The target is an ASCH domain-containing protein.

Target sequence: MSPKSVGTIMKHRHERVVILKTGLRVHGADAVTIARLSTTRPADTVPCVEARTWYDGYWVRLDQVSTVKATELISAWTGPGKLPPEPLASAIARLEAQPDATG

Starting antibody Fv, numbered sequentially along each chain: VH: QVQLVQSGAEVKKPGASVKVSCKASGYTFTQNSINWMRQAPGQGLEWMGWIDPDNGDTKYADKFQGRVTFTLDTSISTAYMELSRLRSDDTAVYYCARLGPLSDTLDYWGQGTLVTVSS VL: DVVMTQSPLSLPVTLGQPASISCRSSQSLVDDEGNNYLHWYLQKPGQSPQLLIYKASKRFSGVPDRFSGSGSGTDFTLKISRVEAEDVGVYYCMQDKQEPITFGQGTKLEIK

Modelled complex:
């Protein structure tokens, strides 16, 4: 079907990830930039964005960002979810501040 | 706040089809999958599958594959479930529920739609 | 399919007393980060299910703190520290770690 959008939570190699950038190509295939979502708070030195619910928190690992083929992503069993808008916007802004802006 | 409102009860004959609607409000409809469940009278809950409102991707439970179709009208924030070739054992309350963004499970459910299949 | 087995199936409780419901899965529901994909729902009479506890132990928004969940892997427990009249209904555990999503048979809690 259609490519997944920015902010979509998927699985990649058994890990929960969020899509931060779309519209990329890797060796002729559709590609996306992902960051790992962790339920464990990273060390204070690790760049991350906290996505807090009412009761719980997740961390967008900005030290675990990669660009992968879109076909490497799979849905969770209840279907894909989305990162809330505020932490998503924060993660994108911090990613775009990094030196890879030439891409 | 978040609300899923389903269409009203239906009475159908065996062999017919039924289409149940689920209208979402209080959040951005395209951000969360809609899952469908059913509950036969006096019985437990049974998962039927999900639809991703962002791109229309679907997953159907094997039991319903070939008989159920999930569709969307994103302009009115509405998901639909159509079940064909109805049998008497399809008599149930049908529920939609959304995948919660950070709970990572079904958080808000519609009020349910009774579908009765009888001759 | 992951089989979810609840006990008891019927639970009469005196108002103000504790209640405890067990749920066992035929396969492990924990992932590599220690998240358990086990959730508890209450279906009050004439209503749709409502989420109480997600990921085994986390209370959903607006759920009173008298509800608590525990367990990991295959054995899970929902506890109500002091049962109130509005707690009447059928309690379901549900797993969404593995397709198809499956529910326990339900535990009907009644005030005796």
């Amino acid at each position: 079907m259609s490519p997944k959008s920015v902010g979509t939570i998927m699985k990649h190699r058994h890990e929960r990830v969020v899509i931060l950038k779309t519209g990329l190509r890797v060796h002729g295939a559709d590609a996306v930039t992902i960051a790992r979502l962790s339920t464990t708070r990273p060390a204070d030195t690790v760049p991350c964005v906290e996505a807090r619910t009412w009761y719980d928190g997740y961390w967008v690992r900005l030290d675990q960002v990669s660009t992968v083929k879109a076909t490497e992503l799979i849905s969770a069993w209840t279907g894909p979810g989305k990162l809330p808008p505020e932490p998503l916007a924060s993660a994108i802004a911090r990613l775009e501040a990094q030196p890879d802006a030439t891409g | 706040q978040v609300q899923l409102v389903q269409s009203g009860a239906e009475v159908k004959k065996p062999g017919a089809s039924v289409k149940v609607s689920c209208k979402a409000s209080g959040y951005t409809f395209t951000q969360n999958s809609i899952n469908w469940m059913r509950q036969a009278p006096g019985q437990g809950l049974e998962w039927m599958g999900w639809i991703d409102p962002d791109n229309g991707d679907t997953k159907y439970a094997d039991k319903f594959q070939g008989r159920v179709t999930f569709t969307l009208d994103t302009s009115i924030s509405t998901a639909y479930m159509e079940l064909s070739r109805l049998r008497s054992d399809d008599t149930a309350v049908y529920y939609c529920a959304r995948l919660g963004p950070l709970s990572d499970t079904l958080d808000y459910w519609g009020q349910g739609t009774l579908v009765t299949v009888s001759s | 399919d992951v089989v979810m087995t609840q006990s008891p199936l019927s639970l009469p409780v005196t108002l103000g007393q504790p209640a405890s419901i067990s749920c066992r899965s035929s396969q492990s529901l924990v992932d590599d980060e220690g998240n358990n994909y086990l959730h508890w729902y209450l279906q009050k009479p004439g209503q749709s299910p409502q989420l109480l506890i997600y990921k085994a132990s986390k209370r959903f928004s607006g759920v009173p703190d008298r509800f608590s969940g525990s367990g990991s892997g295959t054995d899970f427990t929902l506890k109500i520290s002091r049962v109130e009249a509005e707690d009447v209904g059928v309690y379901y555990c549900m797993q969404d770690k593995q397709e198809p999503i499956t529910f326990g048979q339900g535990t009907k809690l009644e005030i005796k």

All structures and binding effects here are model predictions, and experiments might show otherwise.

## Step 1: VH P101→E / VL E33→N

VH P101 has no steady target contact, while VL E33 forms a salt bridge with target R36 and hydrogen bonds to S38 and T39. If these changes go ahead, the running best is predicted to remain the better binder. The variant cannot be placed reliably on the target. Asparagine lacks the charge for the salt bridge, a plausible cost, although losing the proline may also matter.

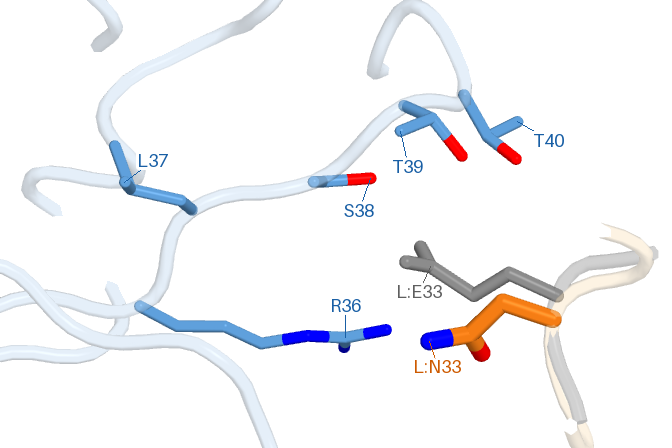
VL E33→N, overlaid on the earlier pose near target R36, S38 and T39, with the old side chain gray, the new one orange and target residues blue. Dashes in these pictures mark polar contacts in a single prediction; the text goes by what most predictions agree on, which may be fewer bonds.

## Step 2: VL E99→D

VL E99, in CDR-L3, only grazes target W77. Against the running best, the change is predicted to leave binding about the same. The shorter aspartate rests against W77, but a small acid probably gains little from an aromatic ring. The starting design stays.

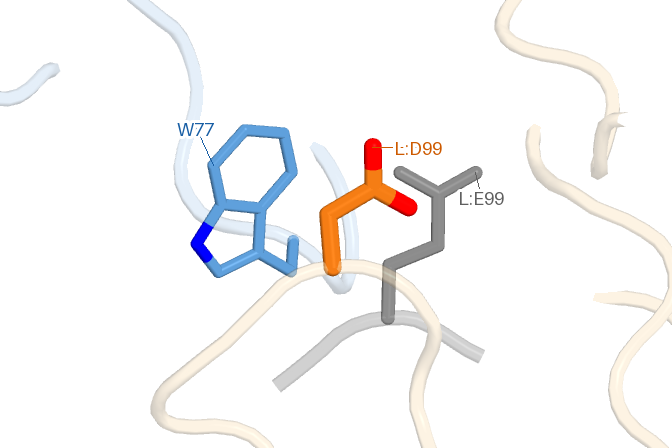
VL E99→D beside target W77.

## Step 3: VH N55→D

VH N55, in CDR-H2, lies against target S2. The variant is predicted to bind more avidly than the running best, and the change is carried forward. Aspartate forms a salt bridge with target K4. Because it adds a charge while keeping nearly the same shape, electrostatic attraction is the probable cause.

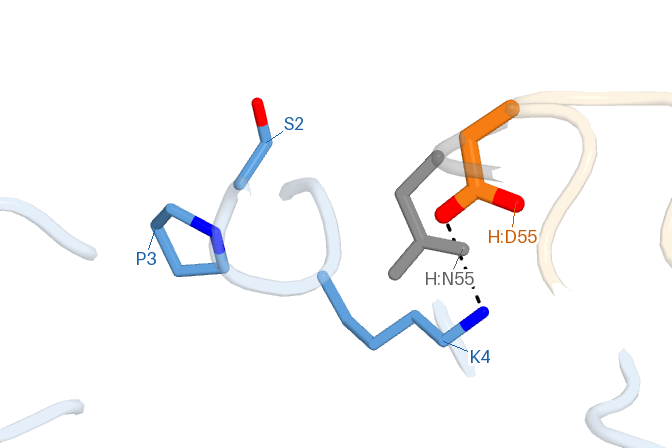
VH N55→D near target S2, P3 and K4.

## Step 4: VH S103→T / VL Y37→P

VH S103 touches target Y55, and VL Y37 both lies against target R16 and hydrogen bonds to it. The prediction for this pair is greatly reduced binding, so neither change is kept. No dependable bound structure emerges. Proline cannot supply tyrosine's contacts and may distort CDR-L1, though the threonine could share the blame.

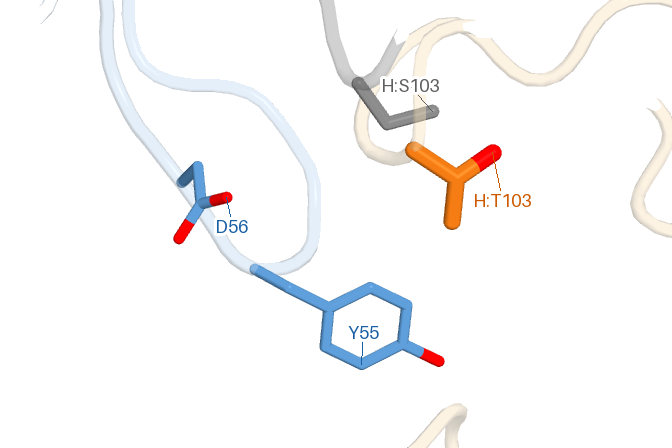
VH S103→T near target Y55 and D56.

## Step 5: VL E99→N

In the running best, VL E99 rests against target W77. If this change goes ahead, the running best is expected to be roughly matched, so it stays. Asparagine keeps the W77 contact. Together with step 2, this suggests that neither the charge nor the exact length matters much here.

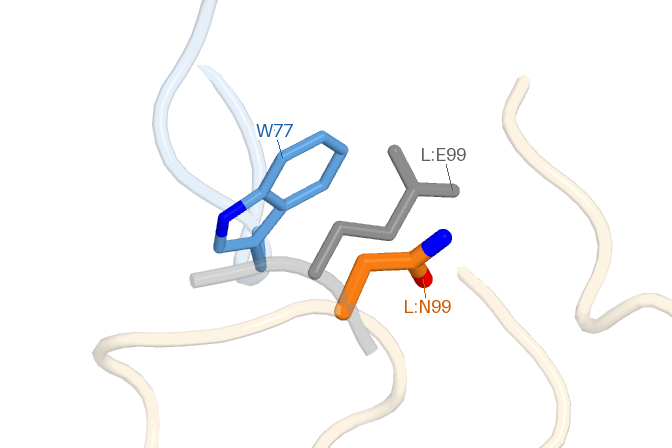
VL E99→N beside target W77.

## Step 6: VH D55→W / VH L102→S

VH D55 pairs with target K4. VH L102 sits against target A51, R52, T53 and Y58, and its backbone hydrogen bonds to Y58. Against the running best, these changes are predicted to make a far poorer binder and are dropped. The model finds no convincing placement. Losing the salt bridge, the leucine's nonpolar surface or both could be responsible.

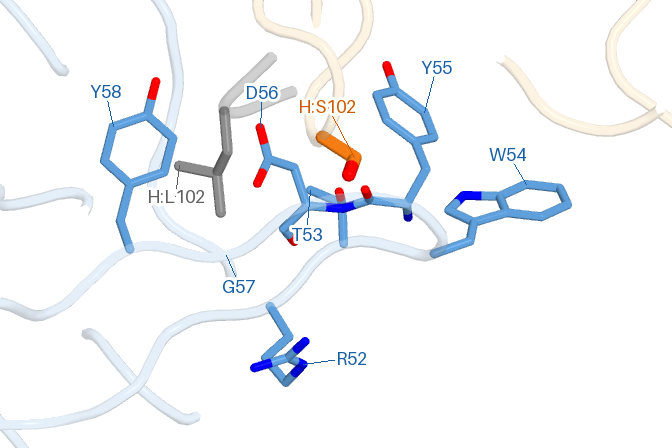
VH L102→S, overlaid on the earlier pose near target R52, T53 and Y58.

## Step 7: VH L99→V / VL D96→S

Both original residues press against target T78. The variant is expected to bind far more avidly than the running best, and both changes are carried forward. VH V99 keeps its T78 contact, while VL S96 only brushes target W77 and T78. Smaller side chains may let the threonine settle between the two chains, and removing an acid may avoid the cost of burying a charge. Neither change can be credited alone.

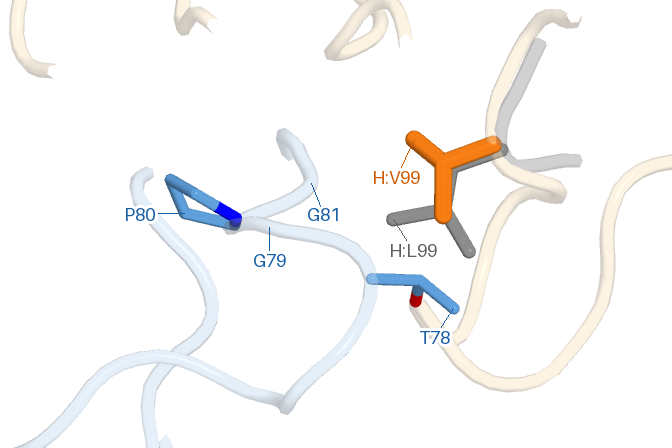
VH L99→V near target T78, G79 and P80.

## Step 8: VH D107→F / VL E33→D

VH D107 touches and hydrogen bonds to target Y55, while VL E33 engages target R36, S38 and T39. With these changes made, the running best is expected to remain the better binder. Phenylalanine touches Y55 without the hydrogen bond. Aspartate keeps the R36 salt bridge but loses the bonds to S38 and T39, probably for lack of reach. Either loss could explain the result.

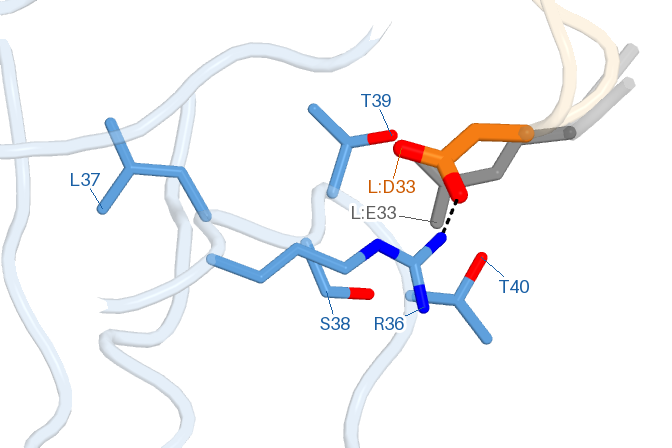
VL E33→D near target R36, S38 and T39.

## Step 9: VH S33→D / VH L102→F

VH S33 touches target G79 and hydrogen bonds to the backbone of P80, while VH L102 rests on target Y58. The predicted effect is a large loss of binding, and the pair is set aside.

Yet VH D33 gains a salt bridge with target K82, and VH F102 spreads across a patch including target I9, A51, Y58 and P84. Costs elsewhere may outweigh these contacts: VH D54 loses its own bridge to K82, and VH D104 approaches the like charge of target D56.

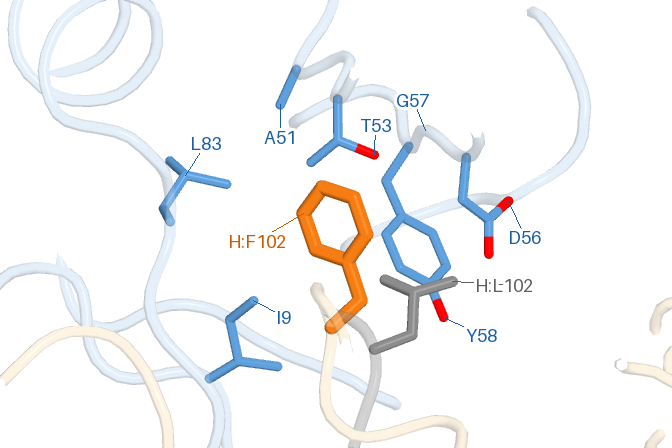
VH L102→F among target I9, A51, T53 and Y58.

## Step 10: VH D54→H / VH L102→D

VH D54 hydrogen bonds to target S5 and forms a salt bridge with K82, and VH L102 contacts target Y58. If these changes go ahead, the running best is predicted to remain much the better binder. Histidine keeps the S5 bond but loses the salt bridge, and VH D102 lies close to target D56. Lost attraction and new repulsion may both contribute.

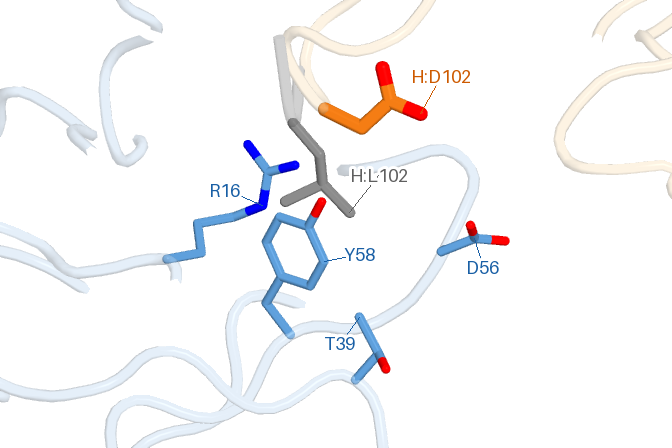
VH L102→D near target R16, D56 and Y58.

## Step 11: VH G100→E / VL E99→D

VH G100 scarcely reaches target Y55, and VL E99 lies against target W77. Against the running best, this pair is predicted to make a far better binder, and both changes are carried forward.

VH E100 hydrogen bonds to target T53 and touches T53 and W54, while VL D99 stays on W77. VH Q31 and S33 also gain backbone hydrogen bonds with target K82 and P80. The VL change alone is predicted to be neutral in step 2, which points to VH position 100, albeit in a different background. Replacing the flexible glycine may favor a better-fitting shape of CDR-H3.

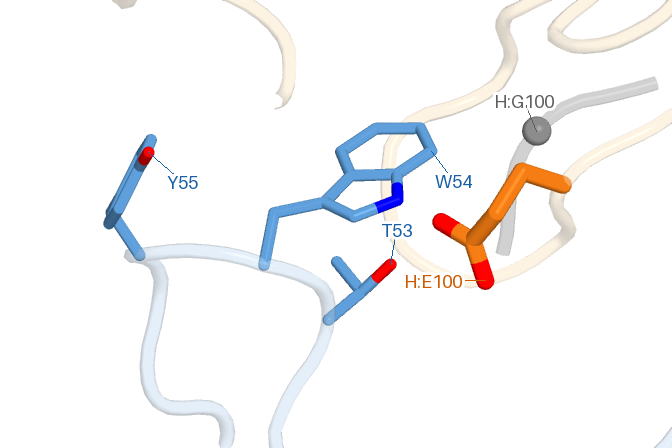
VH G100→E near target T53, W54 and Y55.

## Step 12: VH P101→D / VL R59→L

VH P101 now touches target I9 and G81, with a backbone hydrogen bond to R16. VL R59 skims target Y55. The variant is predicted to bind far less avidly than the running best and is not kept.

Aspartate retains the R16 and G81 contacts and bonds to the target K82 backbone, but leaves I9. VL L59 has no steady contact, and the backbone bonds gained in step 11 disappear. Proline may help shape the loop, which would also fit step 1, but neither step isolates it.

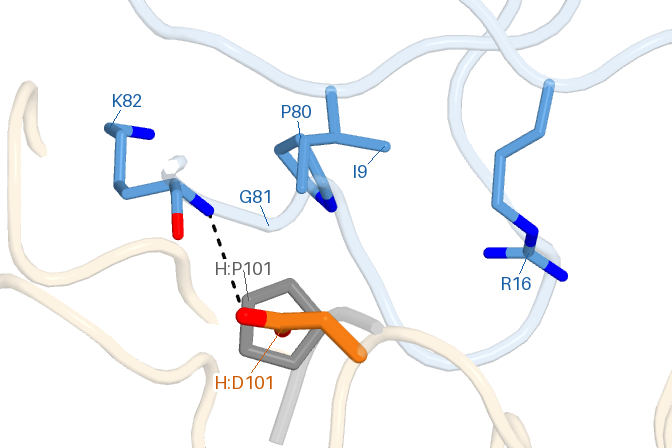
VH P101→D near target I9, R16, G81 and K82.

## Step 13: VH T30→N / VH E100→L

VH T30 grazes target K82, while VH E100 bonds to target T53 and touches W54. The prediction is little change in binding, so the running best stays. VH N30 still grazes K82, and VH L100 makes no steady contact. The glutamate's contacts thus appear dispensable. Perhaps replacing glycine is what counts, or new hydrogen bonds from VH S103 and VL Y54 to target D56 compensate.

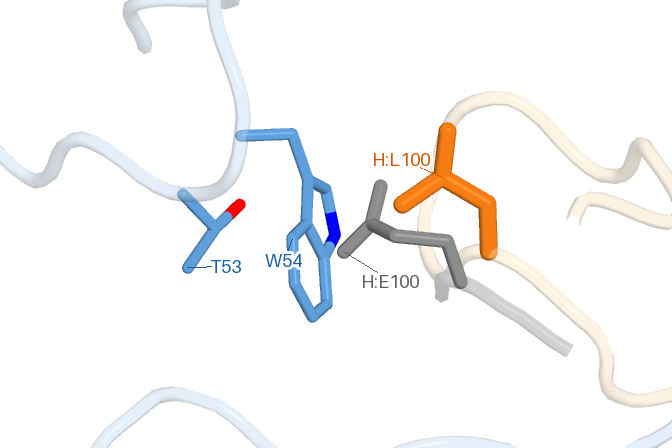
VH E100→L near target T53 and W54.

## Step 14: VH Q31→D

VH Q31 lies against target K82, and their backbones share a hydrogen bond. If this change goes ahead, the variant is expected to roughly match the running best, which is retained. Aspartate preserves both contacts without forming a salt bridge. A bond between backbones probably depends little on the side chain.

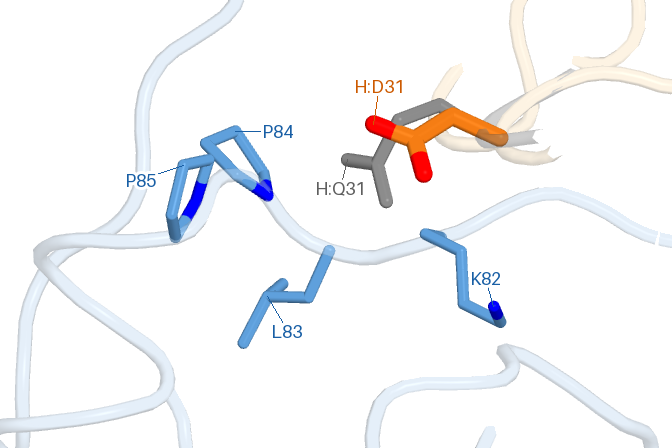
VH Q31→D near target K82, L83 and P84.

## Step 15: VL E33→S

VL E33 pairs with target R36 and now hydrogen bonds to S38, T39 and T40. Against the running best, the change is predicted to give a poorer binder and is dropped. Serine makes only glancing contact with T39. This single change supports what steps 1 and 8 suggest: the site seems to need both the charge and the length of glutamate.

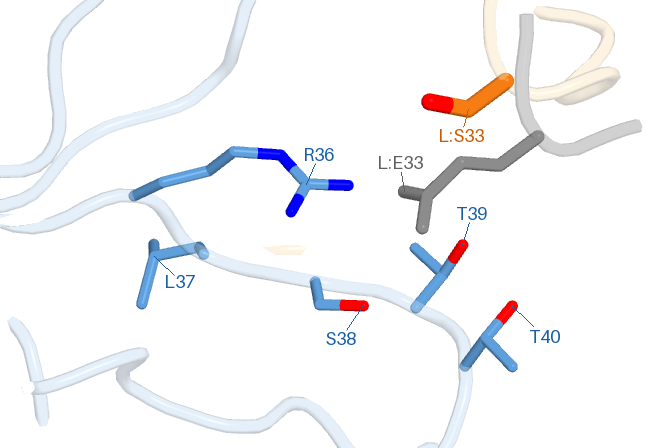
VL E33→S near target R36, S38, T39 and T40.

## Step 16: VH D52→S / VH V99→W

VH D52 forms a salt bridge with target K4 and touches P80, and VH V99 sits against target T78. The variant is expected to bind far less avidly than the running best, which stays. Serine keeps only the P80 contact. Tryptophan adds a hydrogen bond to T78, but VH S33 loses its hold on target P80. The bulky ring may displace this target loop, and the missing salt bridge may add to the cost.

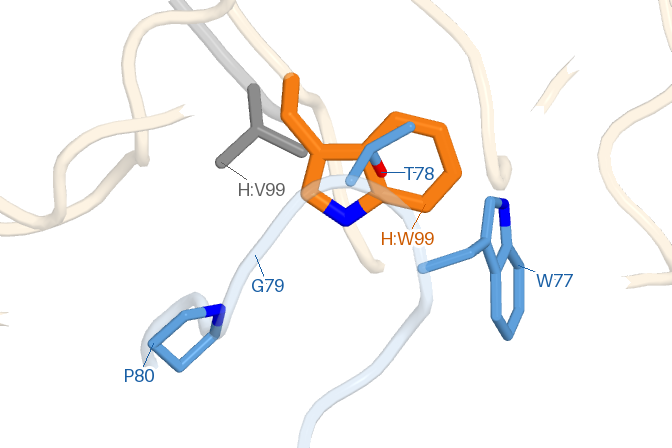
VH V99→W near target W77, T78, G79 and P80.

## The overall best design

The overall best carries VH N55→D / VH L99→V / VH G100→E / VL D96→S / VL E99→D. It is predicted to bind far better than the start, and its interface is modelled with confidence.

Final sequence: VH: QVQLVQSGAEVKKPGASVKVSCKASGYTFTQNSINWMRQAPGQGLEWMGWIDPDDGDTKYADKFQGRVTFTLDTSISTAYMELSRLRSDDTAVYYCARVEPLSDTLDYWGQGTLVTVSS VL: DVVMTQSPLSLPVTLGQPASISCRSSQSLVDDEGNNYLHWYLQKPGQSPQLLIYKASKRFSGVPDRFSGSGSGTDFTLKISRVEAEDVGVYYCMQSKQDPITFGQGTKLEIK

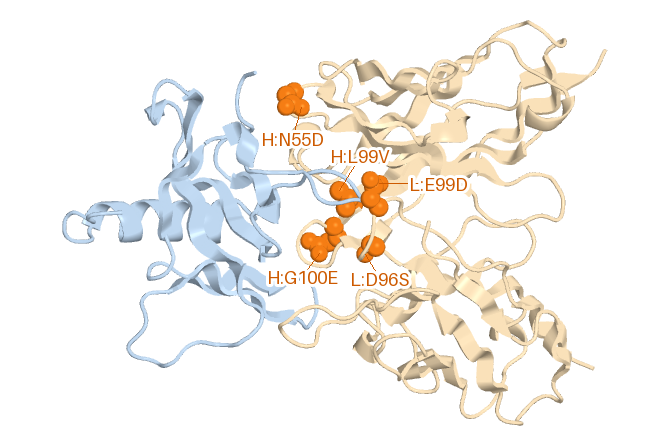
The final complex, with the target pale blue, the binder pale orange and side chains that differ from the start as orange spheres.

## What the predictions favor

The predictions favor acids facing the target's basic residues. VH D52, D55 and D57 gather around target K4, VH D54 pairs with target K82, and VH D104 with target R16. At VL position 33 they favor glutamate, which reaches both target R36 and the neighboring S38 to T40.

The target loop from W77 to K82 is held by VH Q31, S33, N35 and W50 and VL K97 and I101, through packing and hydrogen bonds to its backbone. Beside target T78, the favored combination is small and uncharged: VH V99 with VL S96.

In CDR-H3, the models accept glutamate or leucine at VH position 100, apparently in preference to glycine. They favor nonpolar VH P101 and L102 against the target surface around I9 and Y58, although this evidence comes from paired changes. VH position 31 and VL position 99 tolerate the polar replacements tried.

The predictions argue against shortening VL E33 and, less directly, against acids at VH positions 33, 101 and 102, large aromatics at VH positions 55, 99 and 102, and proline at VL position 37. Added contacts appear to help only when the surrounding salt bridges and backbone hydrogen bonds survive.